# Substitutions in an antibody Fv against a DUF971 protein

A glutamate set among small and aliphatic side chains marked the site on the target, a DUF971 domain-containing protein from Longimicrobium. The surrounding strands offered exposed backbone groups and further charges.

Target: MIKNAEALSVGDLQLLGEVEWVVEAAEMQDGKMQVLWRHDEERRWDELQPGTPVVVSSTPAEPSVRMIKNASALVPGDRRVGPDNPPYEVAGVENSGTTVIVEWTNGTAIRVREYDANAGVLVESRPVVQDV

Starting Fv: VH: EVQLQESGPSLVKPSQTLSLTCSVTGDSISDKFWSWIRKFPGNKLEYMGYISSNGRTYYHPSLKSRISITRDTSKNQHYLQLSSVTTEDTATYYCANVMLRYWGEGTLVTVSA VL: DIVLTQSPATLSVTPGDSVSLSCRASQSVGDDLHWYQQKSHESPRLLIKYASQSISGIPSRFSGSGSGTDFTLSINSVETEDFGMYFCQQNYSEIPTFGGGTKLEIK

Predicted starting complex, target first:
Amino acid sequence: MIKNAEALSVGDLQLLGEVEWVVEAAEMQDGKMQVLWRHDEERRWDELQPGTPVVVSSTPAEPSVRMIKNASALVPGDRRVGPDNPPYEVAGVENSGTTVIVEWTNGTAIRVREYDANAGVLVESRPVVQDV
Amino acid sequence: EVQLQESGPSLVKPSQTLSLTCSVTGDSISDKFWSWIRKFPGNKLEYMGYISSNGRTYYHPSLKSRISITRDTSKNQHYLQLSSVTTEDTATYYCANVMLRYWGEGTLVTVSA
Amino acid sequence: DIVLTQSPATLSVTPGDSVSLSCRASQSVGDDLHWYQQKSHESPRLLIKYASQSISGIPSRFSGSGSGTDFTLSINSVETEDFGMYFCQQNYSEIPTFGGGTKLEIK
Repeated sequence: MIKNAEALSVGDLQLLGEVEWVVEAAEMQDGKMQVLWRHDEERRWDELQPGTPVVVSSTPAEPSVRMIKNASALVPGDRRVGPDNPPYEVAGVENSGTTVIVEWTNGTAIRVREYDANAGVLVESRPVVQDV
Repeated sequence: EVQLQESGPSLVKPSQTLSLTCSVTGDSISDKFWSWIRKFPGNKLEYMGYISSNGRTYYHPSLKSRISITRDTSKNQHYLQLSSVTTEDTATYYCANVMLRYWGEGTLVTVSA
Repeated sequence: DIVLTQSPATLSVTPGDSVSLSCRASQSVGDDLHWYQQKSHESPRLLIKYASQSISGIPSRFSGSGSGTDFTLSINSVETEDFGMYFCQQNYSEIPTFGGGTKLEIK
């Protein structure tokens, strides 16, 4: 997609050749957009005029995959698949070996439920992010 | 076997803070959920709130301006404080795990002038 | 708040009778309903979790059934030690709530 420079946000991706640059920081300063791009450990600053078109791939909301986890593998941030909106996600866990107590929250409401440790729970989970 | 025991004053004056201790034996309180419940005269039970495995708290909405649940993992204890008490806070107070499987013996607290 | 209505308020029986205690929820709680016994001067004792799941150490004469809004605790062949108060409790959403109780007493 094409964004004006002032619309760049953290996580937008620019592909130059085979190199992906991600916006790590973006701030308007003195009427110009200051953009910090990152590729691995390398960083570049750009100073862009408002209205400058920039071709980016907007990062979708952090990618998640639908999977069945044993209850013993649930971690904070795992989102319960179900009809609830907003969805419930794991806020806390207590693992006792054969059982797991899971605290679920949707931001305003809480549910606490006990599971067998090997019970399958359908969640959307974010992959472990590899460190730079 | 997990065992829980409440301790604290049995008589508290109105407007004071009720402070109770739950001592846990047979298991560590670290990384676990712990709760407080009270039973009013007339057999009405009320869930007061809990402290989570990572130290966050969840309180009954009617109590959240006056309640505090805390813990000291080095003493294997968790605590209830209820401020600005009235005679309507007269009840038997229990500590329990969050799934209400293991309960303390309960302690009667009377709020009277 | 989810209101749990227990009936009857008092149930008078002779040892050996079989009884059923009712708990009705004001909205669906799925299977997230639990049963407790409390005798005079004792703490509540968990009998049944998640509507129908047994608890280690609880006599098999206690059983639970139901889902959604209507739940039943059954006691086959009541023993003298079974007399006391019985509460249902929901943990489905919001703050947990308890029913008002059923007193099981000797006739």

All structures and binding effects described here were computed, and none was measured. Numbering is sequential along each chain. Antibody residues carry VH or VL, and unprefixed residues belong to the target.

In the starting model, VH covered that glutamate, E103, along with A91–E94 and I101. VL lay along R111–E114.

## CDR-H2 and CDR-L3

VH R56K + VL E94D replaced an arginine that contacted A91 and paired with E103, and a glutamate that grazed I110. The mutant was predicted to be tolerated, and the starting design remained the parent, meaning the best design so far. The lysine had no stable contact, while the aspartate met A109 and hydrogen-bonded to the I110 backbone, so loss and gain may have cancelled.

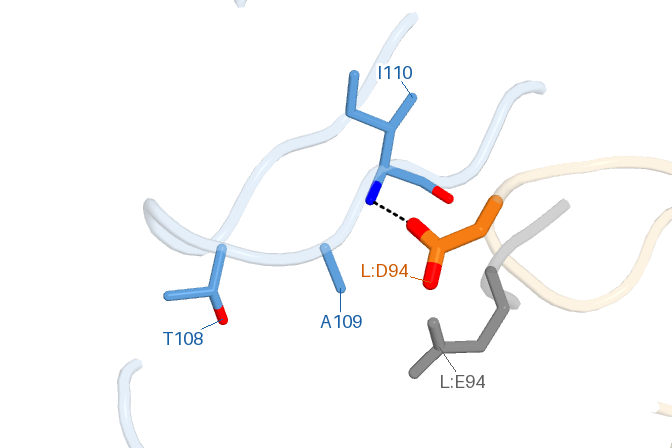
VL E94D is shown beside T108, A109 and I110, with the old side chain gray, the new one orange and target residues blue. Dashes in these pictures mark polar contacts in a single prediction; a bond that most other predictions lack is treated as absent in the text.

VH S52N + VH Y58N + VL E94S changed a serine that brushed E103, a tyrosine resting on I110 and the glutamate near I110. The modelled interface improved, and this mutant became the parent. VH N52 hydrogen-bonded to E103, VH N58 still met I110, and VL S94 engaged the I110 backbone. The new bonds plausibly outweighed one lost between VL Y92 and R111, although no substitution was isolated.

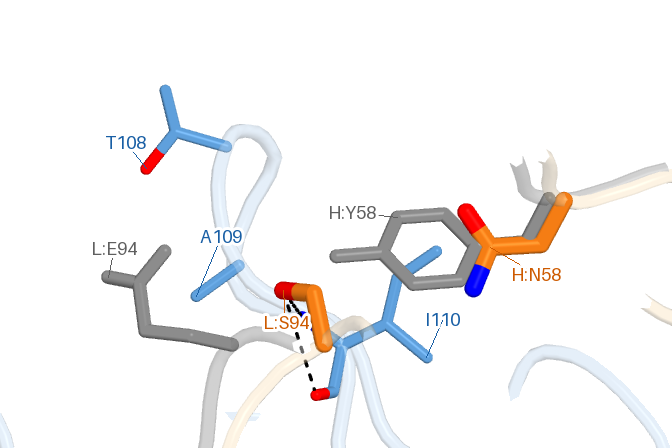
VL E94S and VH Y58N are shown with T108, A109 and I110.

## CDR-L2 and the charged end of the site

In VL Y50W + VL S94R, the outgoing tyrosine lay against R113 and E114 and bonded to the E114 backbone, while the serine held I110. The pair was predicted to be severely damaging. Tryptophan kept only R113, and arginine traded the I110 backbone for that of T108. The salt bridges from VL D31 to R113 and VH R56 to E103 also disappeared, suggesting that the larger side chains disturbed the fit.

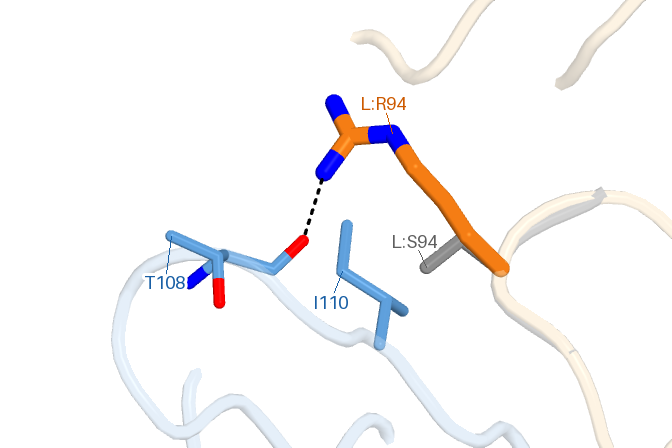
VL S94R appears near T108 and I110, with the parent overlaid on the mutant's pose.

VH Y50H + VH M99L + VL Y50A replaced the same VL tyrosine, a VH tyrosine on E103 and V112, and a methionine on I101 and E114. The modelled interaction got weaker. Leucine preserved the methionine's contacts, but histidine kept only the E103 hydrogen bond and alanine had no lasting contact. Lost tyrosine packing probably cost more than a rearranged set of salt bridges could repay.

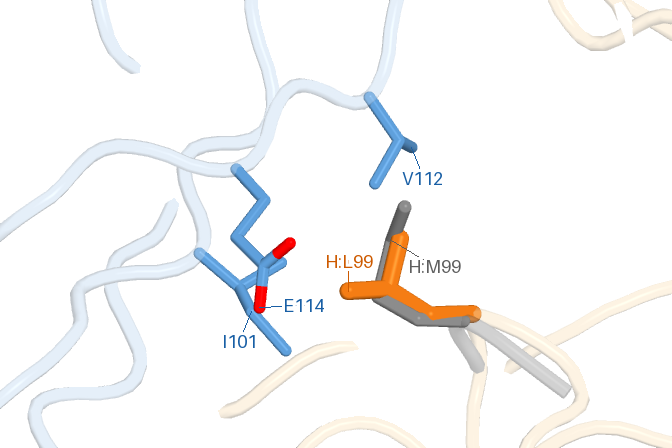
VH M99L is drawn with I101, V112 and E114.

## The A91–V93 strand and V112

VH N54Y + VL N91R + VL Y92R removed hydrogen bonds to the A91 and V112 backbones and a ring lying on R111. The combination was predicted to be harmless but was not retained. The new tyrosine met P76 and G92, and the arginines lay against V112 and R111. This packing may have offset the lost bonds and the like charge beside R111.

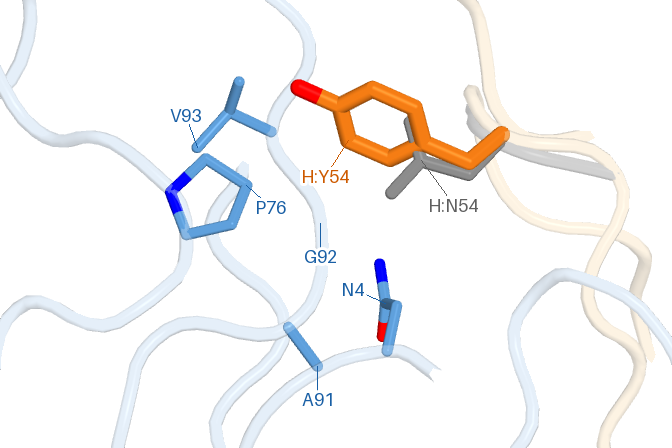
VH N54Y appears near P76 and A91–V93, with the parent overlaid on the mutant's pose.

VH S53D + VL N91F altered residues that bonded to the backbones of V93 and V112, respectively. Predicted to be advantageous, this mutant became the parent. Aspartate kept the V93 bond and added packing against G92 and V93, while phenylalanine rested on V112, a natural partner for a nonpolar ring. Either could have supplied the gain, which came despite losses that included the VH R56 salt bridge.

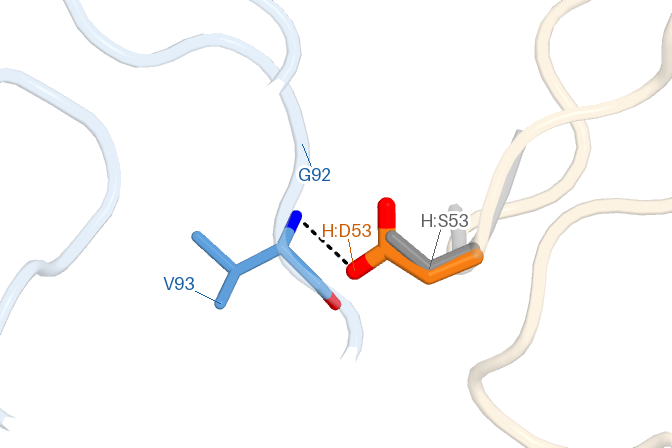
VH S53D appears beside G92 and V93, with the earlier parent overlaid on the mutant's pose.

VH Y50L + VH N54L + VL F91V exchanged both rings on V112, one also bonded to E103, and the asparagine at A91. The modelled interface deteriorated sharply. All three aliphatic replacements only skimmed the target, presumably lacking the reach of the rings and the polar groups needed for hydrogen bonds.

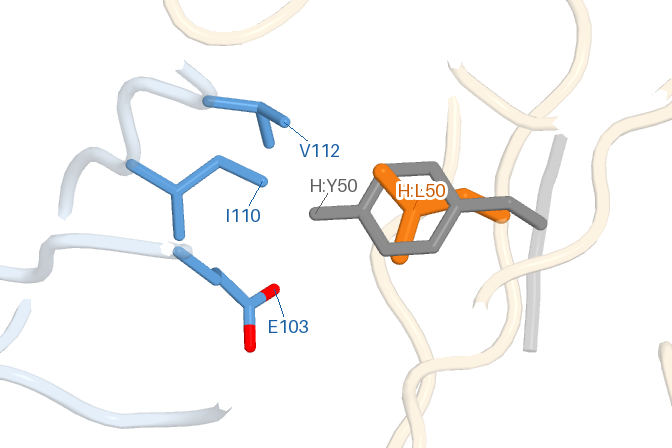
VH Y50L is shown with E103, I110 and V112.

## The two flanks of the site

VL Y50W + VL S93Y changed the tyrosine on R113 and E114 and a serine that grazed I110. This mutant was expected to be a much weaker binder. Although VL Y93 reached A109 and R111, tryptophan again lost E114, and the VL D31 salt bridge again broke. The recurrence pointed to tryptophan as the likely cause.

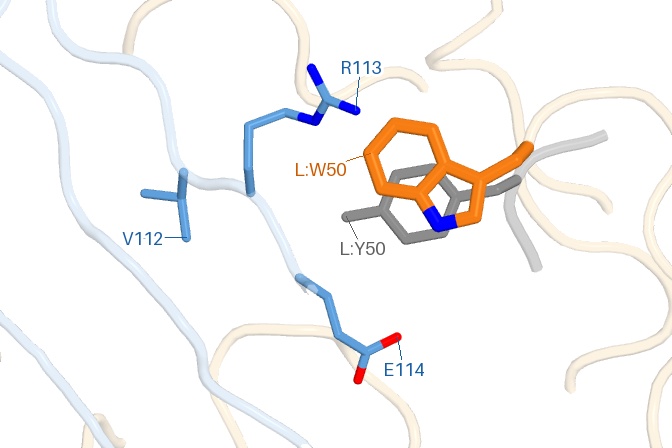
VL Y50W is drawn beside V112, R113 and E114.

VH N54S + VH N58D replaced asparagines that contacted the A91 backbone and I110. The pair was predicted to be harmful. Both contacts faded, although VH R56 regained E103. Placing another carboxylate on a loop facing an acidic surface may have contributed.

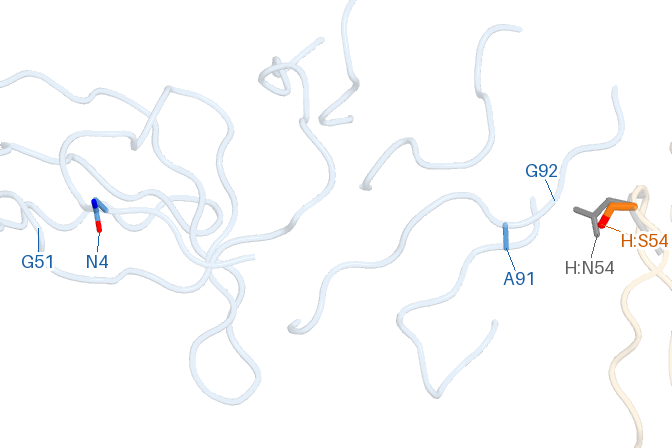
VH N54S is shown with N4, G51, A91 and G92.

## Around E103 and I101

VH N52S + VH M99T affected a hydrogen bond to E103 and packing on I101. The modelled interaction was essentially unchanged, and the parent stayed. Threonine still covered I101. Serine scarcely reached E103, but the returning VH R56 salt bridge may have compensated.

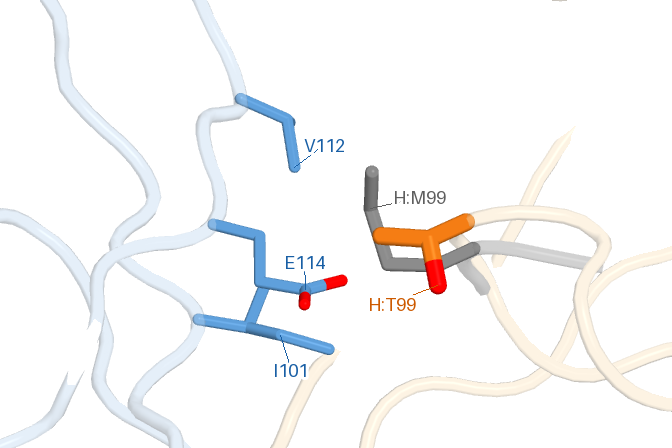
VH M99T is drawn with I101, V112 and E114.

VH Y50H + VL D32L + VL S93L replaced the tyrosine on E103 and V112, an aspartate loosely adjoining V112 and R113, and the serine near I110. The set was predicted to be very harmful. The leucines met R113 and R111, but histidine lost V112, and the salt bridges from VL D31 to R113 and VL K49 to E114 vanished. Nonpolar contact apparently made a poor exchange for charge pairing.

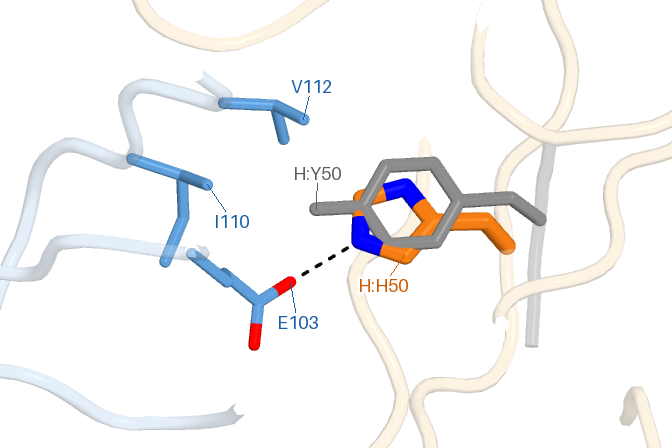
VH Y50H appears beside E103, I110 and V112.

VH N52H + VL S93V changed the asparagine bonded to E103 and the serine near I110. A weaker binder was expected. Valine remained peripheral, while histidine bonded to the V93 backbone and VH D53 lost its hold on G92 and V93. The larger ring may have displaced its neighbour.

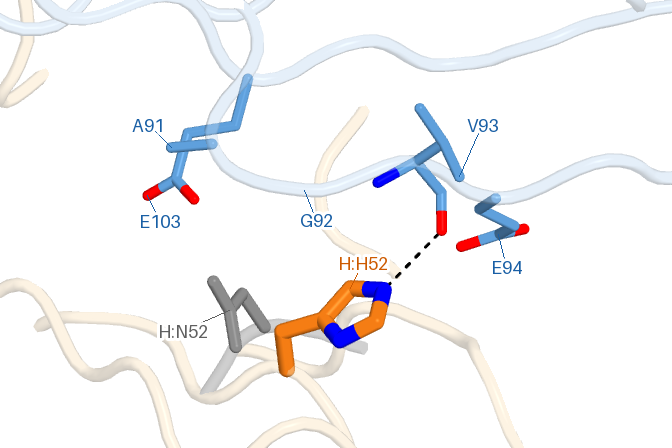
VH N52H is shown with A91–E94 and E103.

## The backbone at A91 and I110

VH N54G + VL S94R removed side chains bonded to the A91 and I110 backbones. The mutant was predicted to be tolerated and was not carried forward. Glycine made no persistent contact, and arginine kept only packing on I110. Neither hydrogen bond therefore seemed essential, which further implicated tryptophan in VL Y50W + VL S94R.

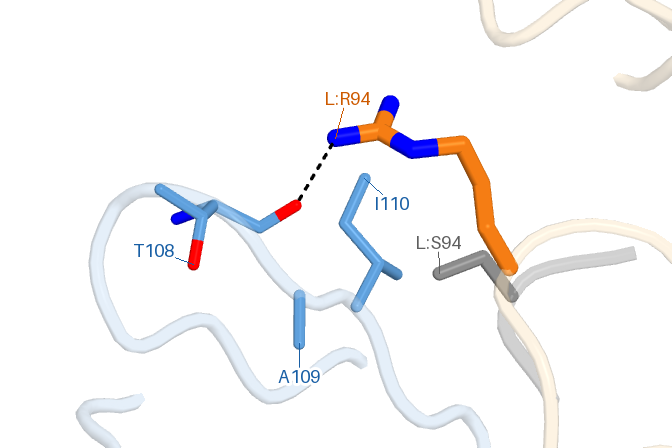
VL S94R is drawn beside T108, A109 and I110.

## The VH loops over G92–E94 and I101

VH F33K + VH N58W + VH M99Y replaced a phenylalanine spanning G92–E94 and E103, plus residues on I110 and I101. The modelled interaction got far weaker. The mutant could not be placed reliably, leaving its contacts unknown. Loss of the central ring and crowding by the two new aromatics were both possible causes.

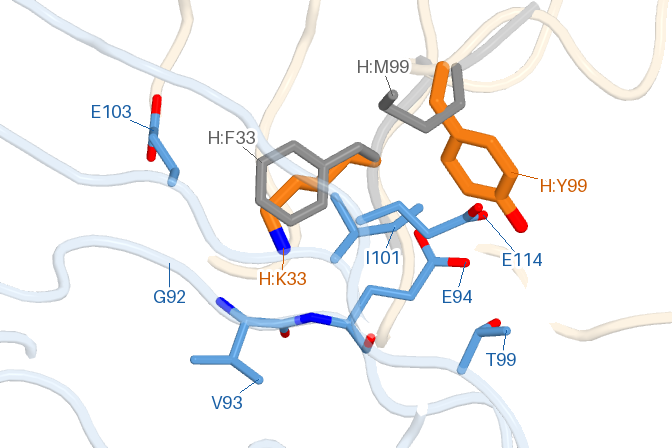
VH F33K and VH M99Y appear near G92–E94, I101, E103 and E114, with the mutant overlaid on the parent's pose.

VH D53Y + VL Y92F altered the aspartate on G92 and V93 and the tyrosine on R111. The modelled interface deteriorated. Both replacements kept the old contacts, so these offered no explanation. Nearby, VH F33 lost V93 and VH N54 lost A91, perhaps through a shift around the bulkier tyrosine.

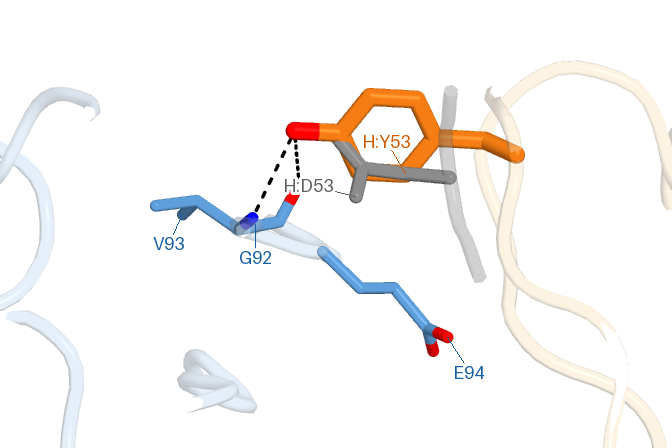
VH D53Y is shown with G92, V93 and E94.

VH D53G + VH V98I + VL D31A changed that same aspartate, a valine on I101 and the aspartate paired with R113. The combination was predicted to be highly damaging. Isoleucine retained I101, but glycine and alanine had no stable contacts, probably loosening both flanks at once.

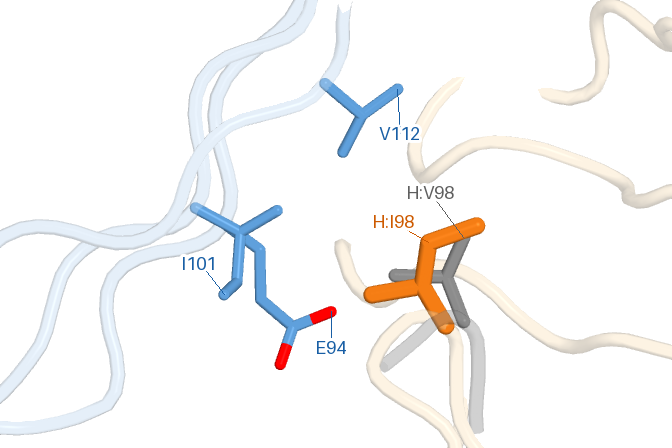
VH V98I is drawn with E94, I101 and V112.

VH M99N + VL Y50I + VL S94G replaced the methionine on I101, the tyrosine on R113 and E114, and the serine on I110. The result was expected to be a far weaker binder. Asparagine kept I101 and bonded to E114, and glycine made a backbone bond with I110. Isoleucine hardly reached E114, making the missing tyrosine the likeliest cause.

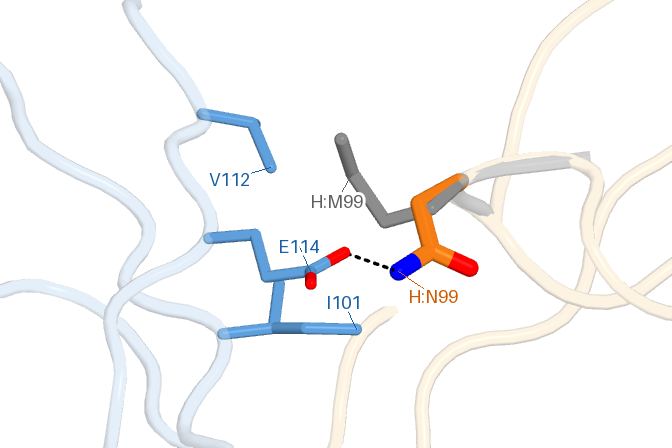
VH M99N appears beside I101, V112 and E114.

## The whole interface

The best design carried VH S52N + VH S53D + VH Y58N + VL N91F + VL E94S. It was expected to be a much stronger binder than the starting Fv, and its interface was predicted with moderate confidence.

Final Fv: VH: EVQLQESGPSLVKPSQTLSLTCSVTGDSISDKFWSWIRKFPGNKLEYMGYINDNGRTNYHPSLKSRISITRDTSKNQHYLQLSSVTTEDTATYYCANVMLRYWGEGTLVTVSA VL: DIVLTQSPATLSVTPGDSVSLSCRASQSVGDDLHWYQQKSHESPRLLIKYASQSISGIPSRFSGSGSGTDFTLSINSVETEDFGMYFCQQFYSSIPTFGGGTKLEIK

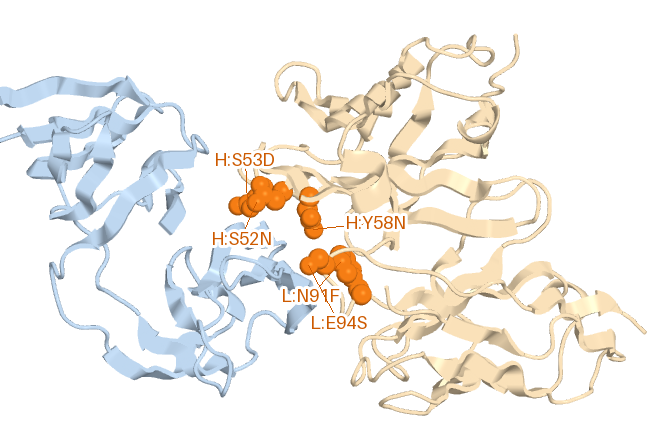
The final complex is shown with the target pale blue, the Fv pale orange and side chains that differ from the start as orange spheres.

The predictions favored aromatic side chains across the strands: VH F33 over G92–E94, VH Y50 on E103 and V112, and VL Y50 on R113 and E114. Both tyrosines combined packing with a hydrogen bond. Complementary charges completed this core, with acidic VL D31 facing R113 and basic VL K49 facing E114. Around it, the favored design used compact polar residues at VH 52, 53 and 58 and VL 94, and phenylalanine at VL 91. VH 54, VH 99 and VL 94 allowed some variation.

Because substitutions always came in groups, these individual roles remained inferences. The predictions argued against replacing the three core aromatics, even with tryptophan at VL 50, and against breaking the VL D31 salt bridge. They also disfavored mutants with rings at VH 52 or 53, glycine at VH 53 or aspartate at VH 58.